The target is a YgiT-type zinc finger domain-containing protein.

Target sequence: MLCMECGSTAEKGFTTDVTDLGNCLVIVRNVPCYKCTECNEIIYTADVVEHLEKIVESAKKMMQEISIIDYSKVAA

Starting nanobody (VHH), numbered sequentially along the chain: QLQLVESGGGLVQAGGSMRLSCAASGTYRIAAFGWHRQAPGKQRELVAKIKYGGTSYDDSVKGRFTISRDNTKNTVYLQMNSLKVEDTAVYYCAAVLEDDGDKLYWGQGTQVTVSS

The predicted pose of the binder on its target:
């Protein structure tokens, strides 16, 4: 995938996504992404963002101070 | 095939505002939209970018320009406020598809002229 920021190639990989909701820190590991080899820009697809948002919303409802979740172990 | 159709350019006085639009044809999934500009005698430069999870801006336009997208219309916008003569350029819409990410698609460009 072309990186619009620097024009280099973003390669398929995985990243850790951290969302701080103030009263809850949600850490989602192994999130599929494209990562630019030159500037390290992270690019998500629409389907990944939709799933990631559902994971974060579900974690928010659990009322935990910290949640650590593996993206690959949550049903889409 | 993806087509990008730009609108909204023209002549505006310094300190004024203008909004550019760029509509993407069809139902393609677009990973990122960008607005680039090219002033006479200069290299084309990225002005603003929008992707899932964030936006970014060139330092010369931060606080004055706002990029946004409407996914239901598959359209990207550039709201330009507090325009300066230095913002005079041809503005190009660009897109990267999820399904054909090795290709950067370009619009034809729209002239923005800021008079003092």

All structures and outcomes here are predicted by a model, and none is measured in an experiment.

## Mutant 1: A31V+G101V

With A31V in CDR1 and G101V in CDR3, the nanobody is far less likely to bind, by the model, and the starting design remains the incumbent. There, binder A31 rests against target M1, and G101 forms a backbone-to-backbone hydrogen bond with target L2. The mutant cannot be placed reliably on the target. A branched valine may crowd the target's N-terminal strand, but either mutation could be responsible.

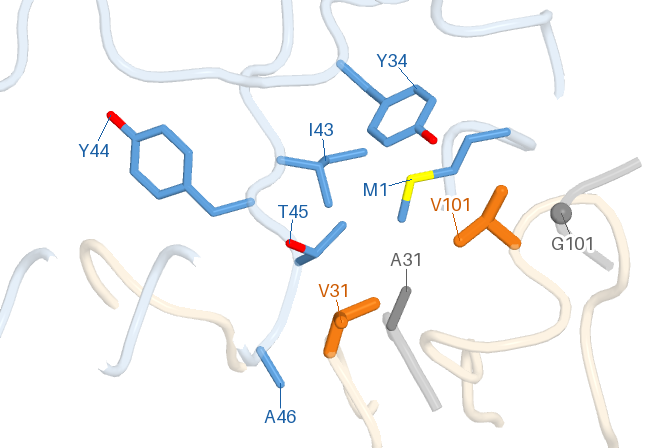
A31V+G101V, with old side chains in gray, new ones in orange and target residues, including M1, I43 and T45, in blue. Here and below, any dashes link polar atoms that lie close in one sampled model; the text counts only contacts that most of the models share.

## Mutant 2: A32L+Y52F

A32L in CDR1 and Y52F in CDR2 make predicted binding more likely, and both carry forward. Binder A32 only grazes target M4, whereas leucine packs against M4 and I43. Binder F52 keeps the tyrosine's contacts with target T45, A46 and V49 but loses Y44. The leucine's longer hydrophobic reach is a plausible source of the gain, though it is not tested alone.

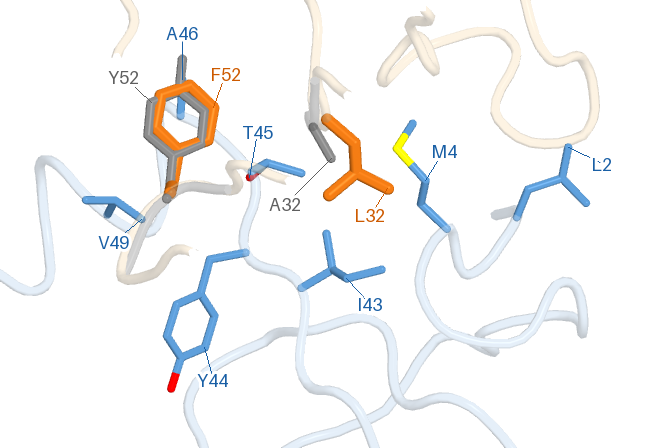
A32L+Y52F among target residues that include M4, I43, Y44 and V49.

## Mutant 3: K51R+G101Y

The model finds K51R+G101Y far less likely to bind than the incumbent. In CDR2, binder K51 forms a salt bridge with target E41 and a hydrogen bond to the I42 backbone, while binder G101 pairs with the backbone of target L2. No dependable complex emerges for the mutant. Arginine keeps the charge, so its different shape or the tyrosine's bulk may be the obstacle.

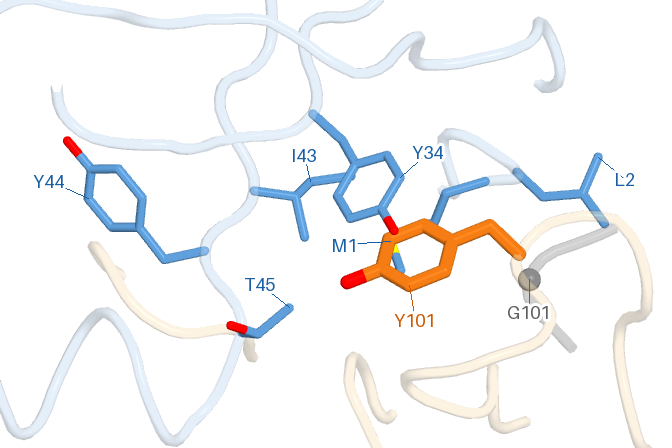
G101Y overlaid on the incumbent's pose, with target M1, L2 and Y34 among the residues drawn.

## Mutant 4: F52W+E98Y

F52W+E98Y sharply lowers the modelled chance of binding. In the incumbent, F52 lies against target T45, A46 and V49, and E98 in CDR3 touches target T45 and hydrogen-bonds to the A46 backbone. The mutant's placement is uncertain. Both mutations add bulk near the start of a target helix, where room may be limited.

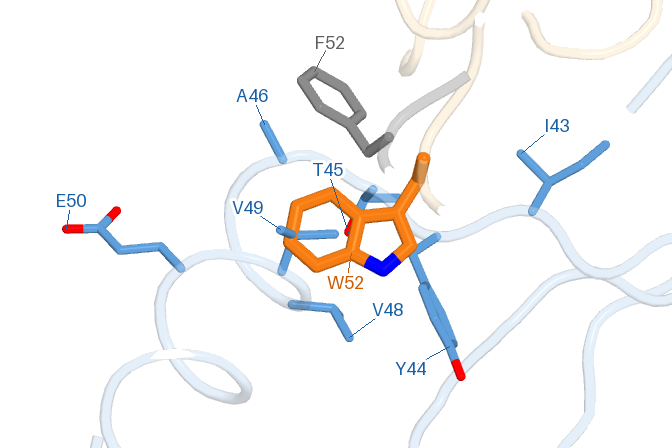
F52W superimposed on the incumbent's pose, beside target residues including T45, A46 and V49.

## Mutant 5: S56L+V96I

A nanobody carrying S56L in CDR2 and V96I in CDR3 is predicted to be much less likely to bind. Binder S56 hydrogen-bonds to target E5, and V96 brushes target M1, L2 and M4. Leucine's side chain cannot supply that bond, and isoleucine may fit poorly, but without a trustworthy structure of the mutant both ideas remain inferences.

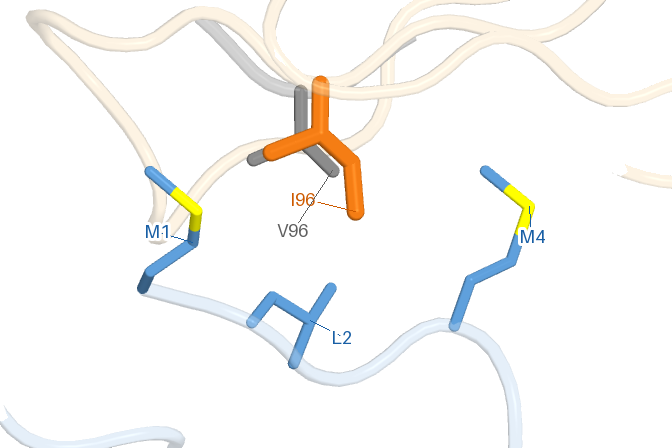
V96I next to target M1, L2 and M4.

## Mutant 6: F52Y+L104F

F52Y+L104F is more likely to bind, by the model, and becomes the incumbent. In CDR3, L104 makes only glancing contact with target L2 and M4, while the broader phenylalanine ring packs against both. The restored binder Y52 meets target T45, A46 and V49 just as F52 does. The contacts suggest that the gain comes from hydrophobic packing at 104, although the pairing leaves that unproven.

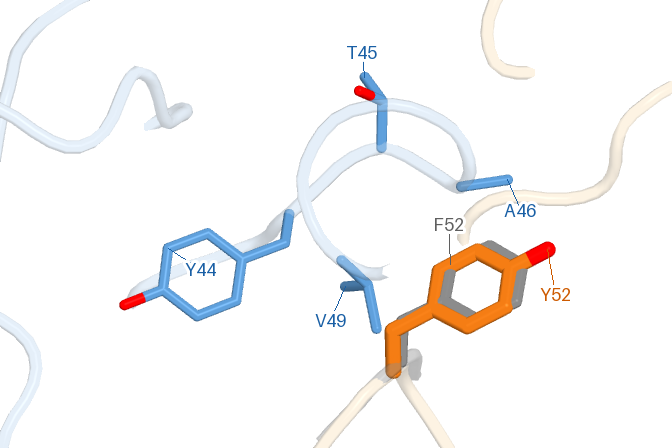
F52Y with target Y44, T45, A46 and V49.

## Mutant 7: Y52V+F104V

Predicted binding becomes far less likely with Y52V+F104V. The incumbent's Y52 covers target T45, A46 and V49, and its F104 covers target L2 and M4. With both rings gone, the model settles on no convincing arrangement. Valine is hydrophobic too, but is probably too short to replace one or both.

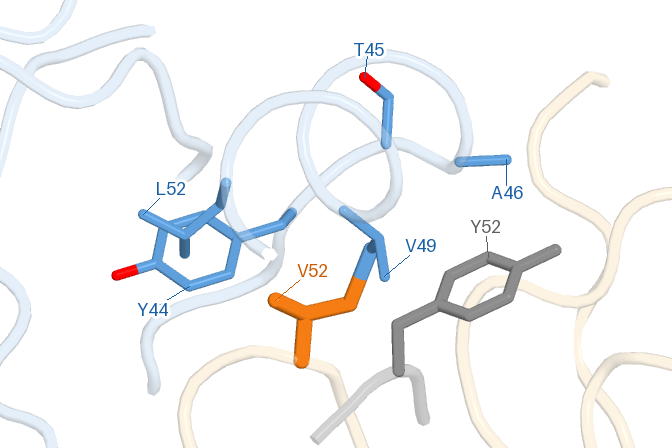
Y52V alongside target Y44, T45, A46, V49 and L52.

## Mutant 8: R29I+E98R

R29I+E98R leaves the nanobody much less likely to bind in the prediction. Binder R29, in CDR1, forms a salt bridge with target D47, which isoleucine cannot make. Binder E98 hydrogen-bonds to the backbone of target A46, at the start of a helix, a setting that generally suits a carboxylate better than an arginine. Either loss could explain why the mutant has no reliable position on the target.

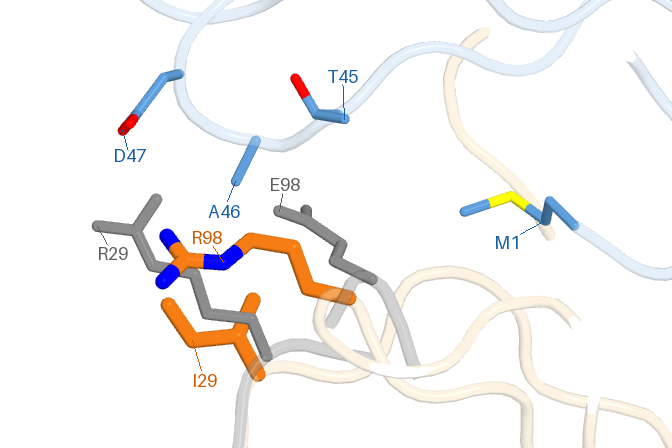
R29I+E98R laid over the incumbent's pose, with target M1, T45, A46 and D47.

## Mutant 9: F33M

On its own, F33M in CDR1 makes the nanobody less likely to bind, according to the model. Phenylalanine and methionine each just skim target M4, so the contacts do not explain the result. The ring may help to hold the binder's own structure in shape.

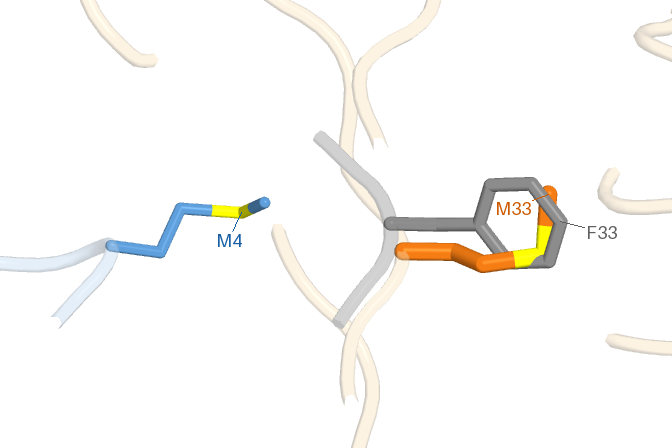
F33M and target M4.

## Mutant 10: G53I

The model rates G53I, in CDR2, as more likely to bind, and it takes over as the incumbent. Glycine makes no lasting contact with the target, whereas isoleucine packs against target Y44 and V49. Binder framework residue L46 also picks up contact with target E5. This single mutation earns the credit, probably because it covers hydrophobic surface next to the patch that binder Y52 occupies.

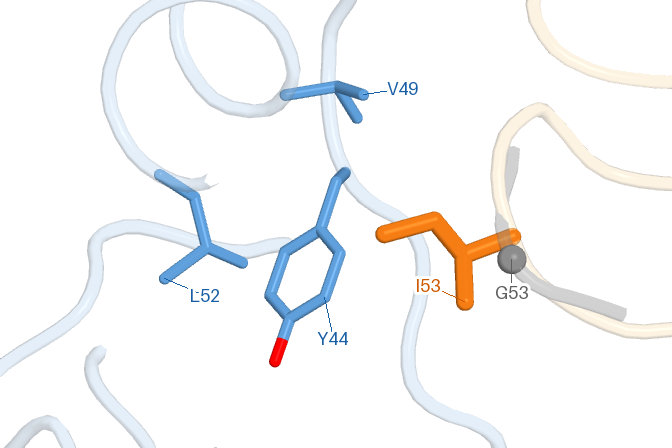
G53I with target Y44, V49 and L52.

## Mutant 11: G101E

G101E is about as likely to bind as the incumbent, by the model, and is not kept. The backbone hydrogen bond from binder 101 to target L2 disappears, and the glutamate scarcely reaches target M1. Its neighbours appear to compensate: binder D102 now hydrogen-bonds to the backbone of target M1 and packs against L2, while binder F104 adds contact with target C3. Glycine is therefore not strictly required here.

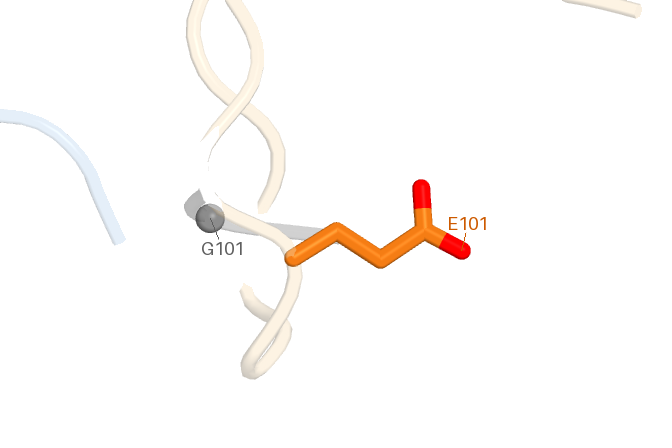
G101E, with the incumbent overlaid on the mutant's pose and no target residue near enough to draw.

## Mutant 12: G34F

With G34F in CDR1, the computed likelihood of binding falls steeply. Binder G34 sits just within reach of target M4, and the mutant yields no credible complex. A large ring here may collide with that methionine or with surrounding binder residues, so a glycine near the target does not always mark free space.

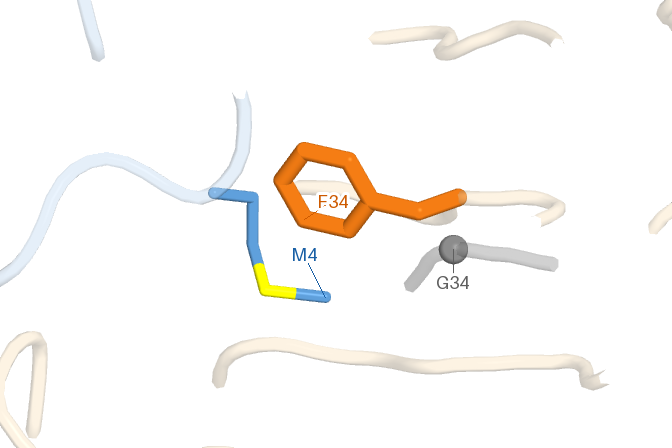
G34F beside target M4.

## Mutant 13: R29K+F104V

R29K+F104V comes out of the model less likely to bind. Lysine at binder 29 preserves the salt bridge with target D47. Valine at binder 104 only brushes target L2, where phenylalanine packs against L2 and M4. That lost packing is the more evident explanation and agrees with mutants 6 and 7, although a cost from the lysine cannot be excluded.

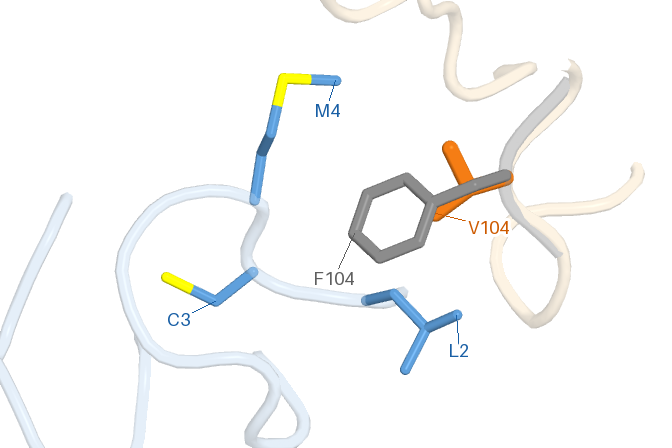
F104V near target L2, C3 and M4.

## Mutant 14: S56H+A95V

S56H in CDR2 together with A95V in CDR3 makes binding less likely in the prediction. Histidine retains the serine's hydrogen bond to target E5 and also packs against it, while binder position 95 stays in marginal contact with target M4. The contacts offer no reason for the decline, and show that an added contact need not bring an improvement.

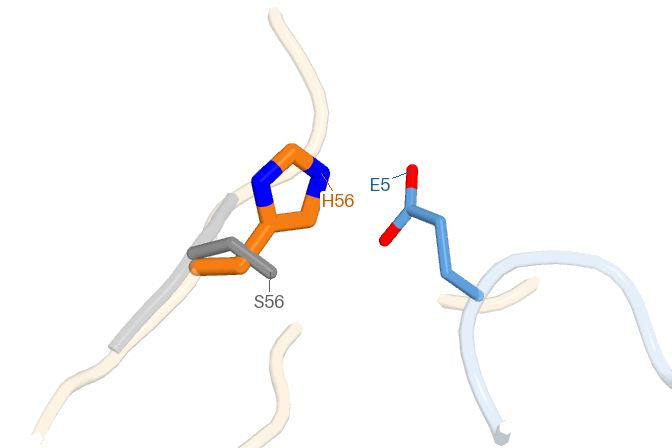
S56H with target E5.

## Mutant 15: K49I+K103M

K49I in CDR2 and K103M in CDR3 give a mutant that is more likely to bind, by the model, and both join the incumbent. Isoleucine keeps the lysine's packing against target M4 and E5 but gives up its salt bridges with E5 and E41. Binder L46 also stops packing against target M4 and E5, as does binder K51 against target E41, though its salt bridge survives. Binder position 103 only grazes target L2 before and after.

These losses do not account for a gain. One possibility is that a nonpolar side chain is cheaper to bury beside target M4 than a charged one, but neither mutation is tested alone.

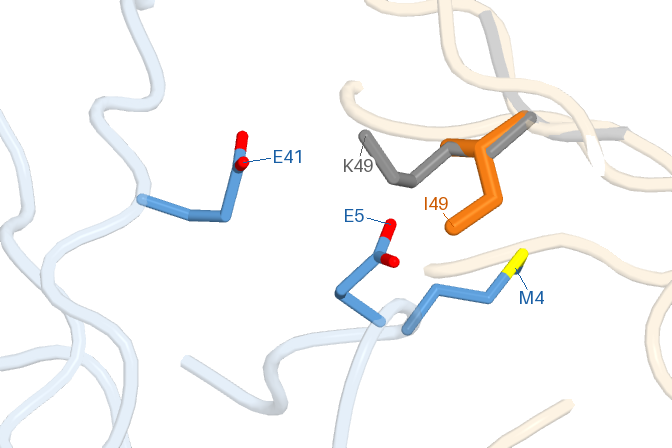
K49I with target M4, E5 and E41.

## Mutant 16: R29Y+K51Y

The prediction for R29Y+K51Y is that binding is far less likely. In the incumbent, R29 pairs with target D47, and K51 pairs with target E41 while hydrogen-bonding to the I42 backbone. The model cannot position the mutant with confidence. Uncharged tyrosines cannot form these salt bridges, which suggests that positive charge matters at one or both sites.

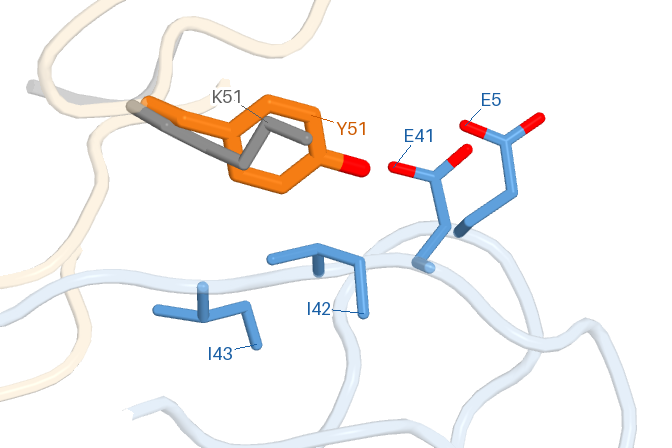
K51Y placed on the incumbent's pose, with target E5, E41, I42 and I43.

## Mutant 17: I53G+G101D

I53G+G101D is much less likely to bind, as modelled. Returning binder 53 to glycine removes the packing against target Y44 and V49. Aspartate at binder 101 loses the backbone bond to target L2 and hardly touches M1, without the compensating contacts seen for G101E. Mutant 10 points to the missing isoleucine as a cause, and the aspartate may add to the cost.

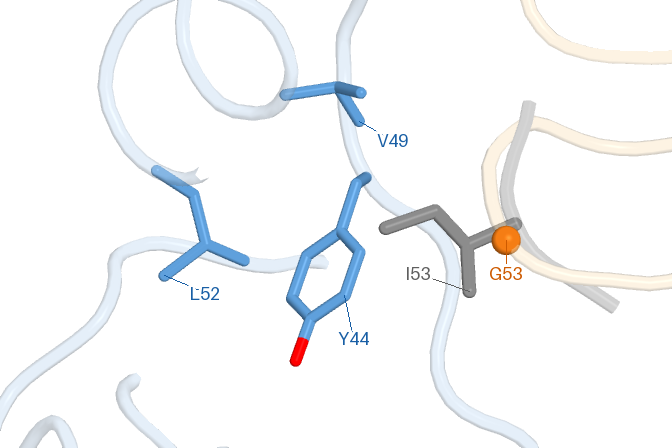
I53G opposite target Y44, V49 and L52.

## Mutant 18: K51H+Y52M

The adjacent CDR2 mutations K51H+Y52M make predicted binding far less likely. The incumbent uses K51 to engage target E41 and I42, and Y52 to cover target T45, A46 and V49, while the mutant has no well-defined placement. Histidine is shorter than lysine and mostly neutral, and methionine lacks a flat ring, so either could undermine this part of the interface.

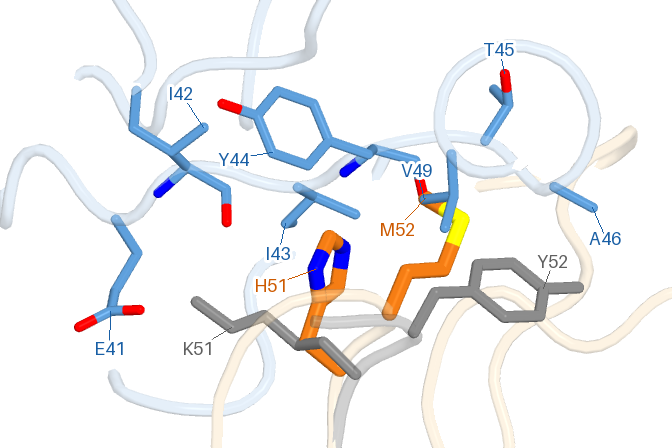
K51H+Y52M overlaid on the incumbent's pose, with target E41 through A46 and V49.

## The overall best design

Mutant 15 is the best of the series and is far more likely to bind than the start, by the model, with a confidently predicted interface. It carries A32L+K49I+G53I+K103M+L104F, position 52 having returned to tyrosine.

Final sequence: QLQLVESGGGLVQAGGSMRLSCAASGTYRIALFGWHRQAPGKQRELVAIIKYIGTSYDDSVKGRFTISRDNTKNTVYLQMNSLKVEDTAVYYCAAVLEDDGDMFYWGQGTQVTVSS

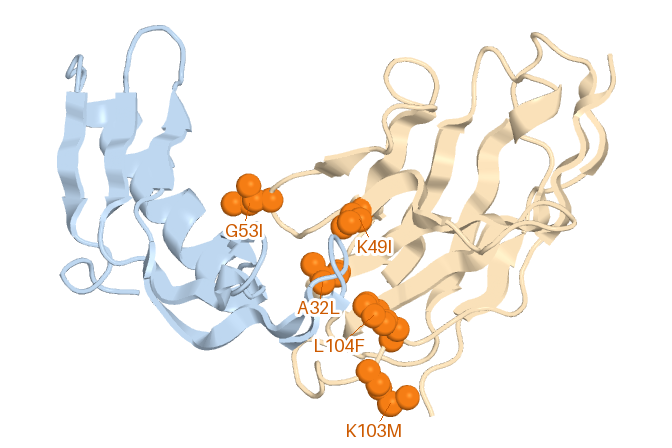
The whole final complex, with the target in pale blue, the binder in pale orange and side chains that differ from the start as orange spheres.

## What this target wants from a binder

The predictions favor hydrophobic cover over two target patches. Around target L2, M4 and I43, they favor leucine at binder 32, isoleucine at 49 and phenylalanine at 104, each introduced alongside another mutation. Binder A31 and H36 also pack here, against target M1 and M4 respectively. Across target Y44, T45, A46 and V49, they favor tyrosine or phenylalanine at binder 52 and isoleucine at 53, the only gain traced to a single mutation.

They also favor keeping the polar anchors: a positive side chain at binder 29 for target D47, lysine at 51 for target E41 and the I42 backbone, serine at 56 for target E5, and glutamate at 98 for the backbone of target A46. Binder G101 pairs with the target's N-terminal strand, though glutamate is tolerated there. The salt bridges from binder 49 appear dispensable.

The clearest things to avoid are phenylalanine at binder 34 and methionine at 33. Evidence from paired mutations also weighs against shrinking the rings at 52 and 104, adding bulk at 52 and 98 together, and removing or reversing the charges at 29, 51 and 98.